# Exploring an antibody interface with a TilS domain protein

The target is a TilS substrate-binding domain-containing protein from Saccharomonospora.

Target sequence: AARARDGADLLVGVLEPAQAPVRRRVLRRWLLDAGIGDLTDGHLRSVDALVGRWRGQGGVFLPGGVEAYRSRDKLALNFRQSTTGGG

Starting antibody Fv, numbered sequentially along each chain: VH: EVKLVESGGGLVQPGGSLTLSCATSGFTDDNYLIYWVRQTPEKRLEWVAYIDVKFGDKYYSDAVKGRFTISRDNAKNTLFLQMSRLKSEDTAVYYCARLYNWILDYWGQGTSVTVSS VL: DVVMTQTPLSLPVSLGDQASISCRSSQSLLNNHRHTNLHWYLQKPGQSPKLLIYKVSNRASGVPDRFSGSGSGTDFTLKISRVEAEDLGVYFCSQILSPTSLTFGGGTKLEIK

Modelled complex:
């Protein structure tokens, strides 16, 4: 099977030619491995649209303050930064 | 064309309740959040609450947690901010604004809330 | 919380002058693999805030090129090369490291004489 991982990111070029059910399984595992819970089919469809229906749209906001976004040929996660330290 | 229009502001006594509305139009099927942001009499801007209207996730600032509730008319493009146990420090102009690509790119005209005895 | 400090609070200028407004954050706004989400808004008298500069240095649609933004990390600047009468109002910077961390500077009132 094609491996789409590039460290913490996913390669869009590997995902794009895959069929939608395959992309969804890869995306679900990627997000679960990153610790994102409470994912719905809606979340997964929105993240998959960054590959299958790309229009230059903004990233997807996910539970826990996480964003999934596309940068060039990669999907990446943006995690909430801690603000407990102040300065 | 993206538009947000707030309404429902007014004068209310401390401890009272008030519900604000935010009518939205012109939004595409994109990944965005809608914020309530308030501007105090001292002109400081503070976020109050936001909702991901697509997925229903809701979050509140510490200043309003447990007192304010954000909700949505599921058949309409209208958001509500139900405010209860209002305090004088809640006095502000309340804006709804769209966050897209991490930018508050569209703001409504605002609705004024005064909490005074 | 990320504290955004703007200076000056009030900026009186003559028409045609250069103006410079500073915005400093209490912690770095650098974001791994993402643009810096430092934005500038202008609130003209009687109006709501309106996007002016996004992601440090990008002018919003319709914003004249006399406005420029710069900076990195914790220190950011908005410059107006030639102030015009239509520039009157209050300028706010903002940051958003996460959806629950949105904060604004205290504002800078541009006053024209």
């Amino acid at each position: 099977a094609a491996r789409a991982r590039d460290g913490a990111d996913l390669l869009v070029g590997v995902l794009e030619p895959a069929q939608a059910p395959v992309r969804r399984r890869v995306l679900r595992r990627w997000l679960l491995d990153a610790g994102i819970g409470d994912l719905t089919d809606g979340h997964l469809r929105s993240v998959d649209a960054l590959v299958g229906r790309w229009r230059g749209q903004g990233g997807v906001f996910l539970p826990g303050g996480v964003e999934a976004y596309r940068s060039r040929d990669k999907l990446a996660l943006n995690f909430r930064q801690s603000t407990t330290g102040g300065g | 064309e993206v538009k947000l229009v707030e309404s429902g502001g007014g004068l209310v006594q401390p401890g009272g309740s008030l519900t604000l509305s935010c009518a939205t139009s012109g939004f595409t099927d994109d990944n965005y959040l809608i914020y309530w942001v308030r501007q105090t009499p001292e002109k400081r801007l503070e976020w109050v609450a936001y909702i991901d209207v697509k997925f229903g996730d809701k979050y509140y600032s510490d200043a309003v947690k447990g007192r304010f509730t954000i909700s949505r008319d599921n058949a309409k493009n209208t958001l509500f901010l139900q405010m209860s146990r209002l305090k004088s420090e809640d006095t502000a102009v309340y804006y709804c604004a769209r966050l897209y690509n991490w930018i508050l790119d569209y703001w409504g005209q605002g609705t004024s809330v005064t909490v005074s005895s | 919380d990320v504290v955004m400090t703007q200076t000056p609070l009030s900026l009186p200028v003559s028409l045609g002058d250069q103006a410079s407004i500073s915005c400093r954050s209490s912690q770095s706004l650098l974001n791994n693999h993402r643009h810096t989400n430092l934005h500038w808004y202008l609130q003209k008298p009687g109006q709501s805030p309106k996007l002016l500069i996004y992601k440090v240095s990008n002018r919003a649609s319709g914003v004249p090129d006399r406005f420029s933004g710069s900076g990195s990390g914790t220190d950011f600047t908005l410059k107006i090369s030639r102030v015009e009468a239509e520039d009157l109002g209050v300028y706010f910077c903002s940051q958003i490291l996460s959806p629950t961390s949105l904060t604004f500077g205290g504002g800078t009132k541009l006053e024209i004489k």

All structures and binding effects here are computed, not measured.

## 1. VH D29S + VH F55H

Q: VH D29 grazes target R55, while VH F55 rests against the target helix at G42 and H43. What do serine and histidine do?

A: The predicted effect is positive, and both substitutions enter the baseline. VH H55 keeps the packing and adds hydrogen bonds to target S46 and the G42 backbone, while VL P99 gains contact with target F61. VH S29 remains peripheral, so the polar ring is the likelier contributor, though neither substitution is tested alone.

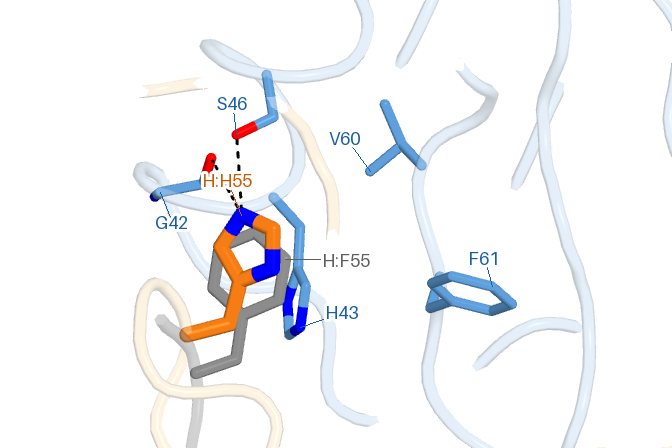
VH F55H, old side chain gray and new orange, with target G42, H43 and S46 in blue. Here and below, any dashes link polar atoms that lie close in one sampled model; the text follows the consensus of the predictions, so the two can differ.

## 2. VL R34W + VL S98Y

Q: VL R34 forms a salt bridge with target E67 and touches Y69 and N78; VL S98 meets target R80. How do aromatics fare?

A: The variant scores below the baseline. VL Y98 and H33 gain hydrogen bonds to target R80 and E67, respectively, but VL W34 makes no lasting contact. VH D30, N31 and Y100 also lose interactions, suggesting that the added bulk shifts the interface.

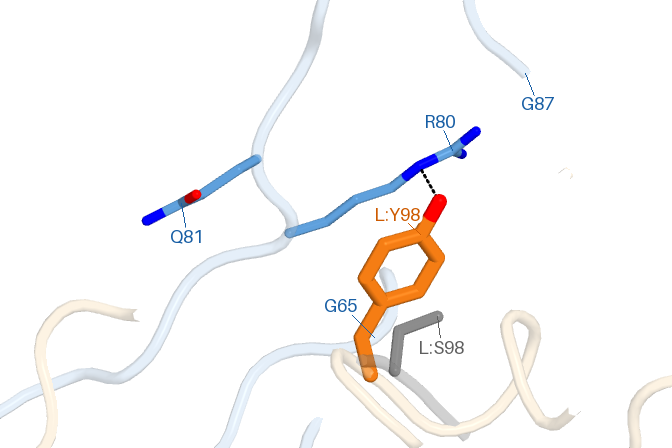
VL S98Y with target G65, R80 and Q81.

## 3. VH S29A + VL L30I

Q: VH S29 only brushes target R55, as VL L30 does target Q81. Do modest substitutions here matter?

A: The predicted loss is large, and the antibody cannot be placed reliably on the target. Such faint original contacts do not explain why.

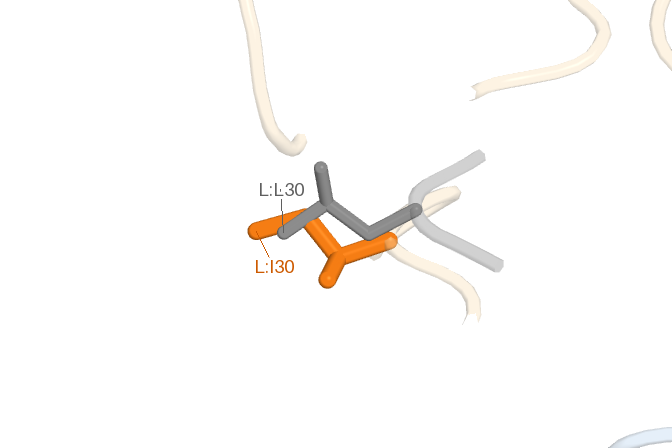
VL L30I, with no target residue close enough to draw.

## 4. VH W102K + VL S98D

Q: VH W102 lies against target F61 and E67, hydrogen-bonding to the latter, and VL S98 touches target R80. What if both become charged?

A: This scores far below the baseline, with no dependable binding geometry. Lysine could in principle pair with target E67, but probably cannot replace tryptophan's broad surface. The aspartate may share responsibility.

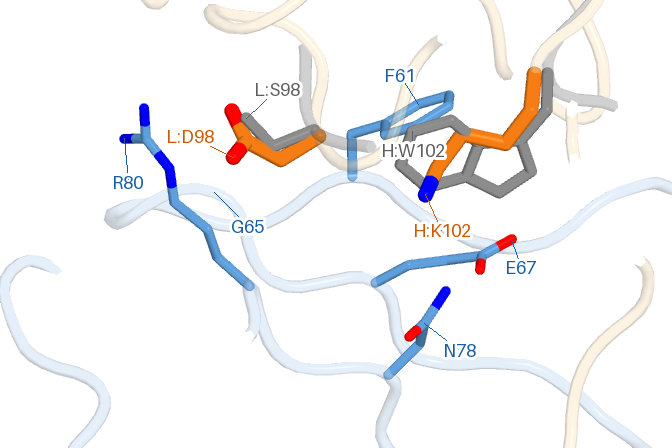
VH W102K + VL S98D overlaid on the baseline pose, with target F61, E67 and R80.

## 5. VH L33I + VL S98A

Q: VH L33 contacts target F61, and VL S98 contacts target R80. What follows from moving a branch and removing a hydroxyl?

A: The predicted effect is strongly negative, leaving the complex uncertain. Isoleucine may fit the target ring differently, or the serine hydroxyl may support its own loop.

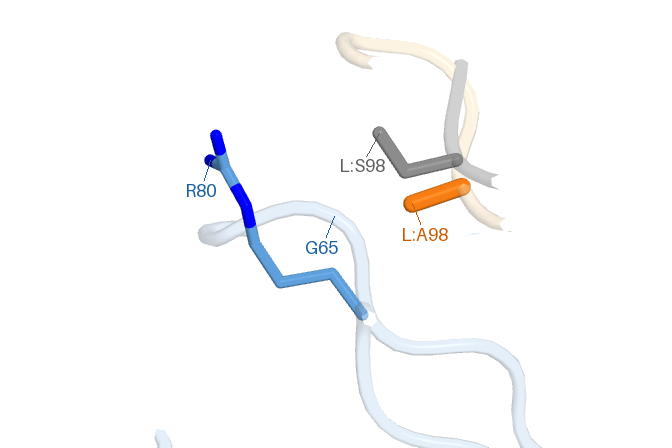
VL S98A with target G65 and R80.

## 6. VH D30K + VH L33A

Q: VH D30 makes a salt bridge with target R55, and VH L33 leans on target F61. How do lysine and alanine compare?

A: They bring a large predicted loss, and no trustworthy arrangement emerges. Charge repulsion and reduced hydrophobic packing are both plausible causes.

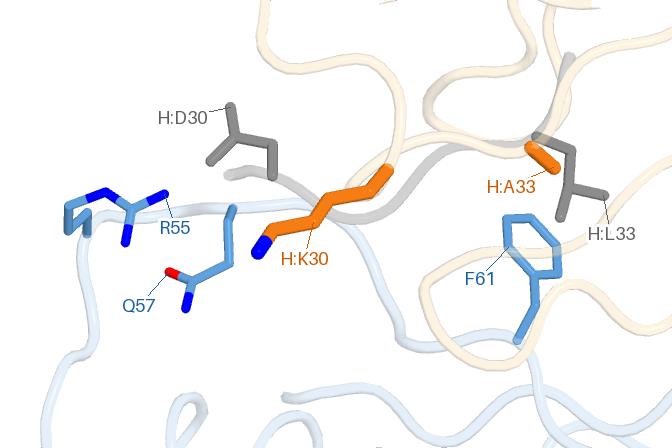
VH D30K + VH L33A overlaid on the baseline pose, with target R55, Q57 and F61.

## 7. VH H55F + VL S98Q

Q: VH H55 hydrogen-bonds to target G42 and S46, while VL S98 sits against target R80. What happens with phenylalanine restored and glutamine added?

A: The pair scores far below the baseline and cannot be positioned with confidence. Phenylalanine cannot make those hydrogen bonds, but the starting design accommodated it, so the glutamine may matter too.

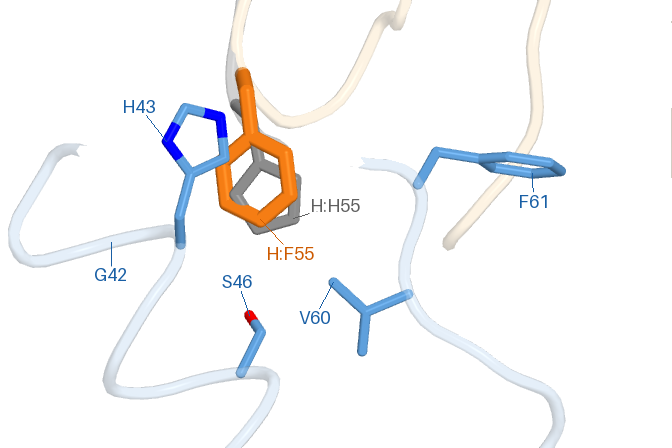
VH H55F with target G42, H43 and S46.

## 8. VH Y100R + VL R34K

Q: VH Y100 touches target G58 and hydrogen-bonds to its backbone; VL R34 engages target E67, Y69 and N78. What do arginine and lysine change?

A: The predicted gain is large, making this the new baseline. VH R100 still touches target G58 but bonds to the G56 backbone. VH D30 and N101 add backbone hydrogen bonds at target G58 and G59, respectively.

Meanwhile, VL K34 has no stable contact, VH D30 loses its salt bridge, and VH K54 and VL H33 lose hydrogen bonds to target S46 and Y69. A better fit to the glycine-rich target loop, whose backbone is easy to reach, may outweigh these losses. Neither substitution can be credited alone.

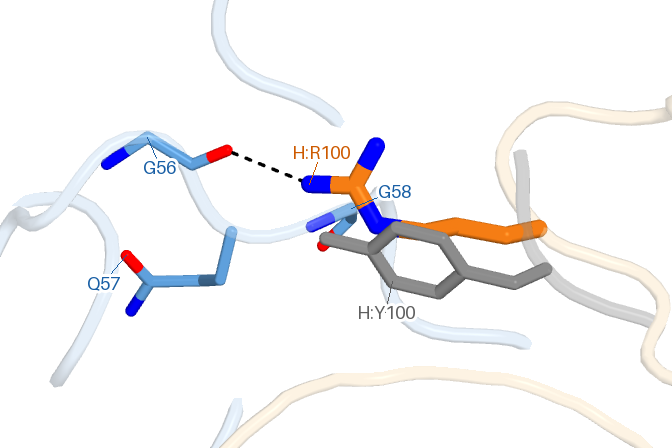
VH Y100R with target G56, Q57 and G58.

## 9. VL H33W + VL P99L

Q: VL H33 now contacts target Y69 and N78 and bonds to the L77 backbone; VL P99 touches target F61 and G65. What do larger side chains do?

A: The result is a large predicted loss. VL L99 retains proline's contacts, while VL W33 keeps the backbone bond but leaves target Y69 for L77 and F79. VL Q27, N31 and N32 lose hydrogen bonds, suggesting a disturbed CDR-L1 loop.

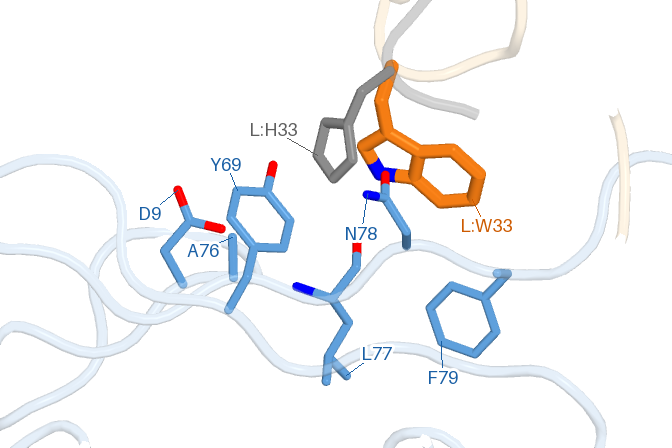
VL H33W with target Y69, L77, N78 and F79.

## 10. VH L33F + VH L99G

Q: Both VH leucines press against target F61. What if one grows and the other loses its side chain?

A: The variant scores far below the baseline, with its placement unresolved. Phenylalanine may crowd the target ring, while glycine may leave a cavity and loosen CDR-H3.

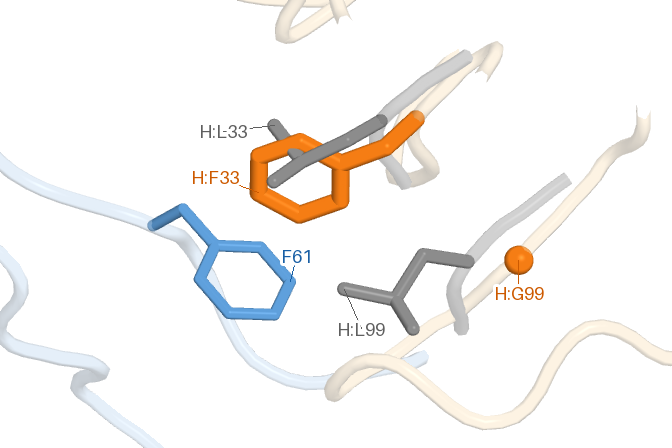
VH L33F + VH L99G overlaid on the baseline pose, with target F61.

## 11. VL Q27I + VL L97Y

Q: Target R80 hydrogen-bonds to VL Q27 and rests against VL L97. How do isoleucine and tyrosine perform?

A: The predicted effect is negative. VL I27 only skims target T83, while VL Y97 reaches target Q81 and bonds to the S82 backbone. These contacts apparently fail to offset hydrogen bonds lost at VL positions 27, 31 and 32.

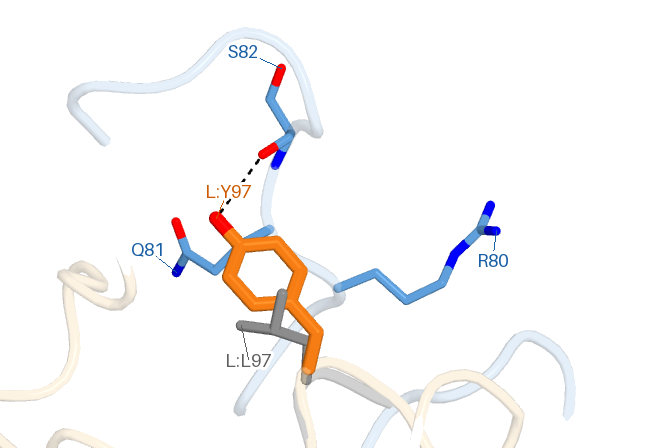
VL L97Y with target R80, Q81 and S82.

## 12. VH H55F + VL N32S

Q: VH H55 bonds to target G42 and S46, and VL N32 to the target backbone at L77 and F79. What comes of phenylalanine and serine?

A: A large predicted loss follows, without a reliable model of the complex. Phenylalanine lacks polar atoms in its ring and serine has less reach than asparagine, so both sites may lose hydrogen bonds.

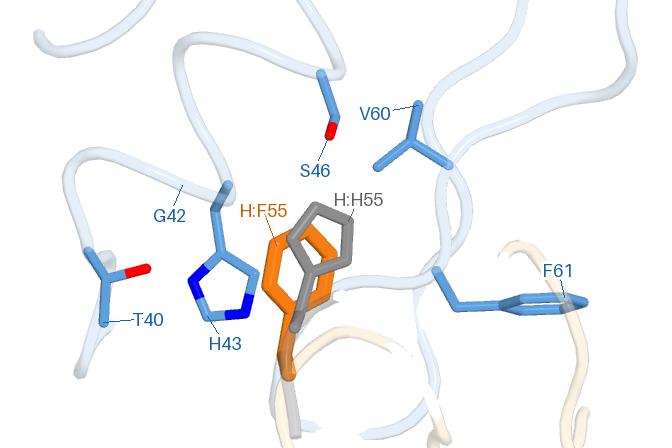
VH H55F with target T40, G42, H43 and S46.

## 13. VH N31E + VL N31Y

Q: VH N31 bonds to the target G58 backbone and touches G59 and V60; VL N31 bonds to target N78. What does replacing both asparagines do?

A: The predicted effect is strongly negative, and the binding mode becomes unclear. Glutamate lacks asparagine's hydrogen-bond donor, and tyrosine may be too bulky.

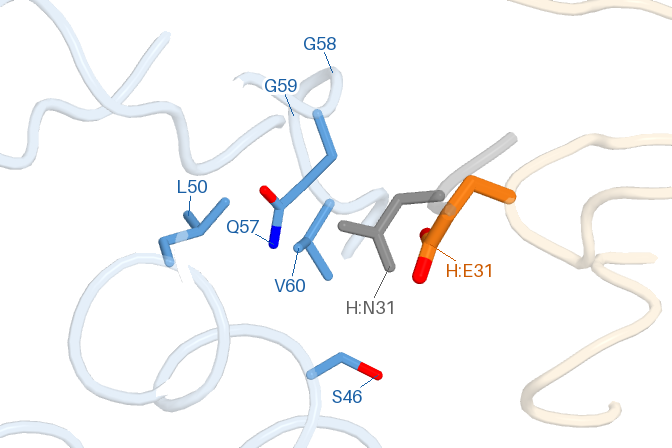
VH N31E with target G58, G59 and V60.

## 14. VH D30I + VH D52Y

Q: VH D30 touches target Q57 and bonds to the G58 backbone, while VH D52 hardly reaches target F61. How do uncharged replacements fare?

A: They score far below the baseline, with no convincing docking. Isoleucine may disrupt the polar fit to the target loop, and tyrosine may crowd its neighbours.

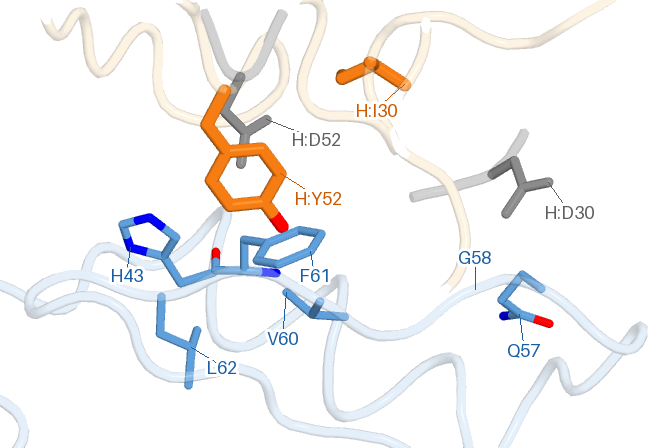
VH D30I + VH D52Y overlaid on the baseline pose, with target Q57, G58 and F61.

## 15. VH D52L + VL S101G

Q: VH D52 and VL S101 make only glancing contact with target F61 and R80, respectively. What about leucine and glycine?

A: The predicted loss is large, and the antibody's orientation is uncertain. Direct contacts do not account for this; either residue might help shape its loop.

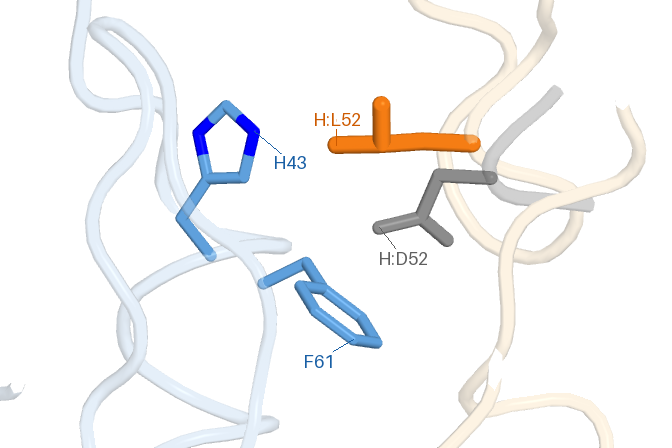
VH D52L with target H43 and F61.

## What the predictions favor

The best design carries VH D29S + VH F55H + VH Y100R + VL R34K and scores far above the start.

Final sequence: VH: EVKLVESGGGLVQPGGSLTLSCATSGFTSDNYLIYWVRQTPEKRLEWVAYIDVKHGDKYYSDAVKGRFTISRDNAKNTLFLQMSRLKSEDTAVYYCARLRNWILDYWGQGTSVTVSS VL: DVVMTQTPLSLPVSLGDQASISCRSSQSLLNNHKHTNLHWYLQKPGQSPKLLIYKVSNRASGVPDRFSGSGSGTDFTLKISRVEAEDLGVYFCSQILSPTSLTFGGGTKLEIK

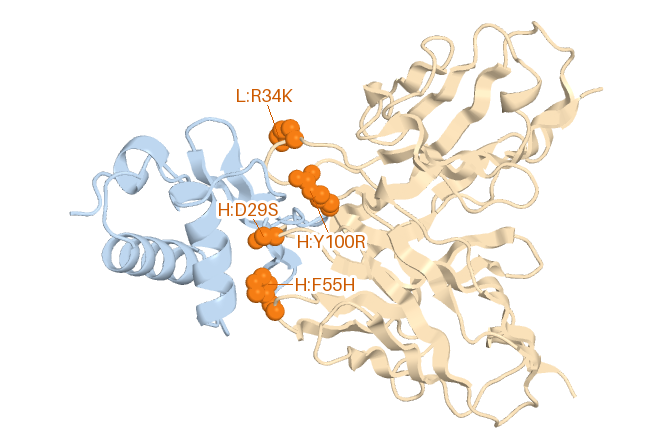
The final complex, target pale blue and binder pale orange, with side chains that differ from the start as orange spheres.

The predictions favor a hydrophobic core around target F61, built from VH L33, L99 and W102 and VL P99. Around it, they favor hydrogen-bonding residues: a polar ring at VH 55 for the target helix; VH D30, N31, R100 and N101 for the target's G56–G59 backbone; and VL Q27, N31, N32 and H33 for target L77–R80. The starting salt bridges appear dispensable.

They disfavor resizing the core side chains, adding bulky aromatics to CDR-L1, and trading polar contacts for hydrophobic ones. Even barely contacting positions, such as VH D52, deserve caution. Because every variant pairs its substitutions, these single-position preferences remain inferences.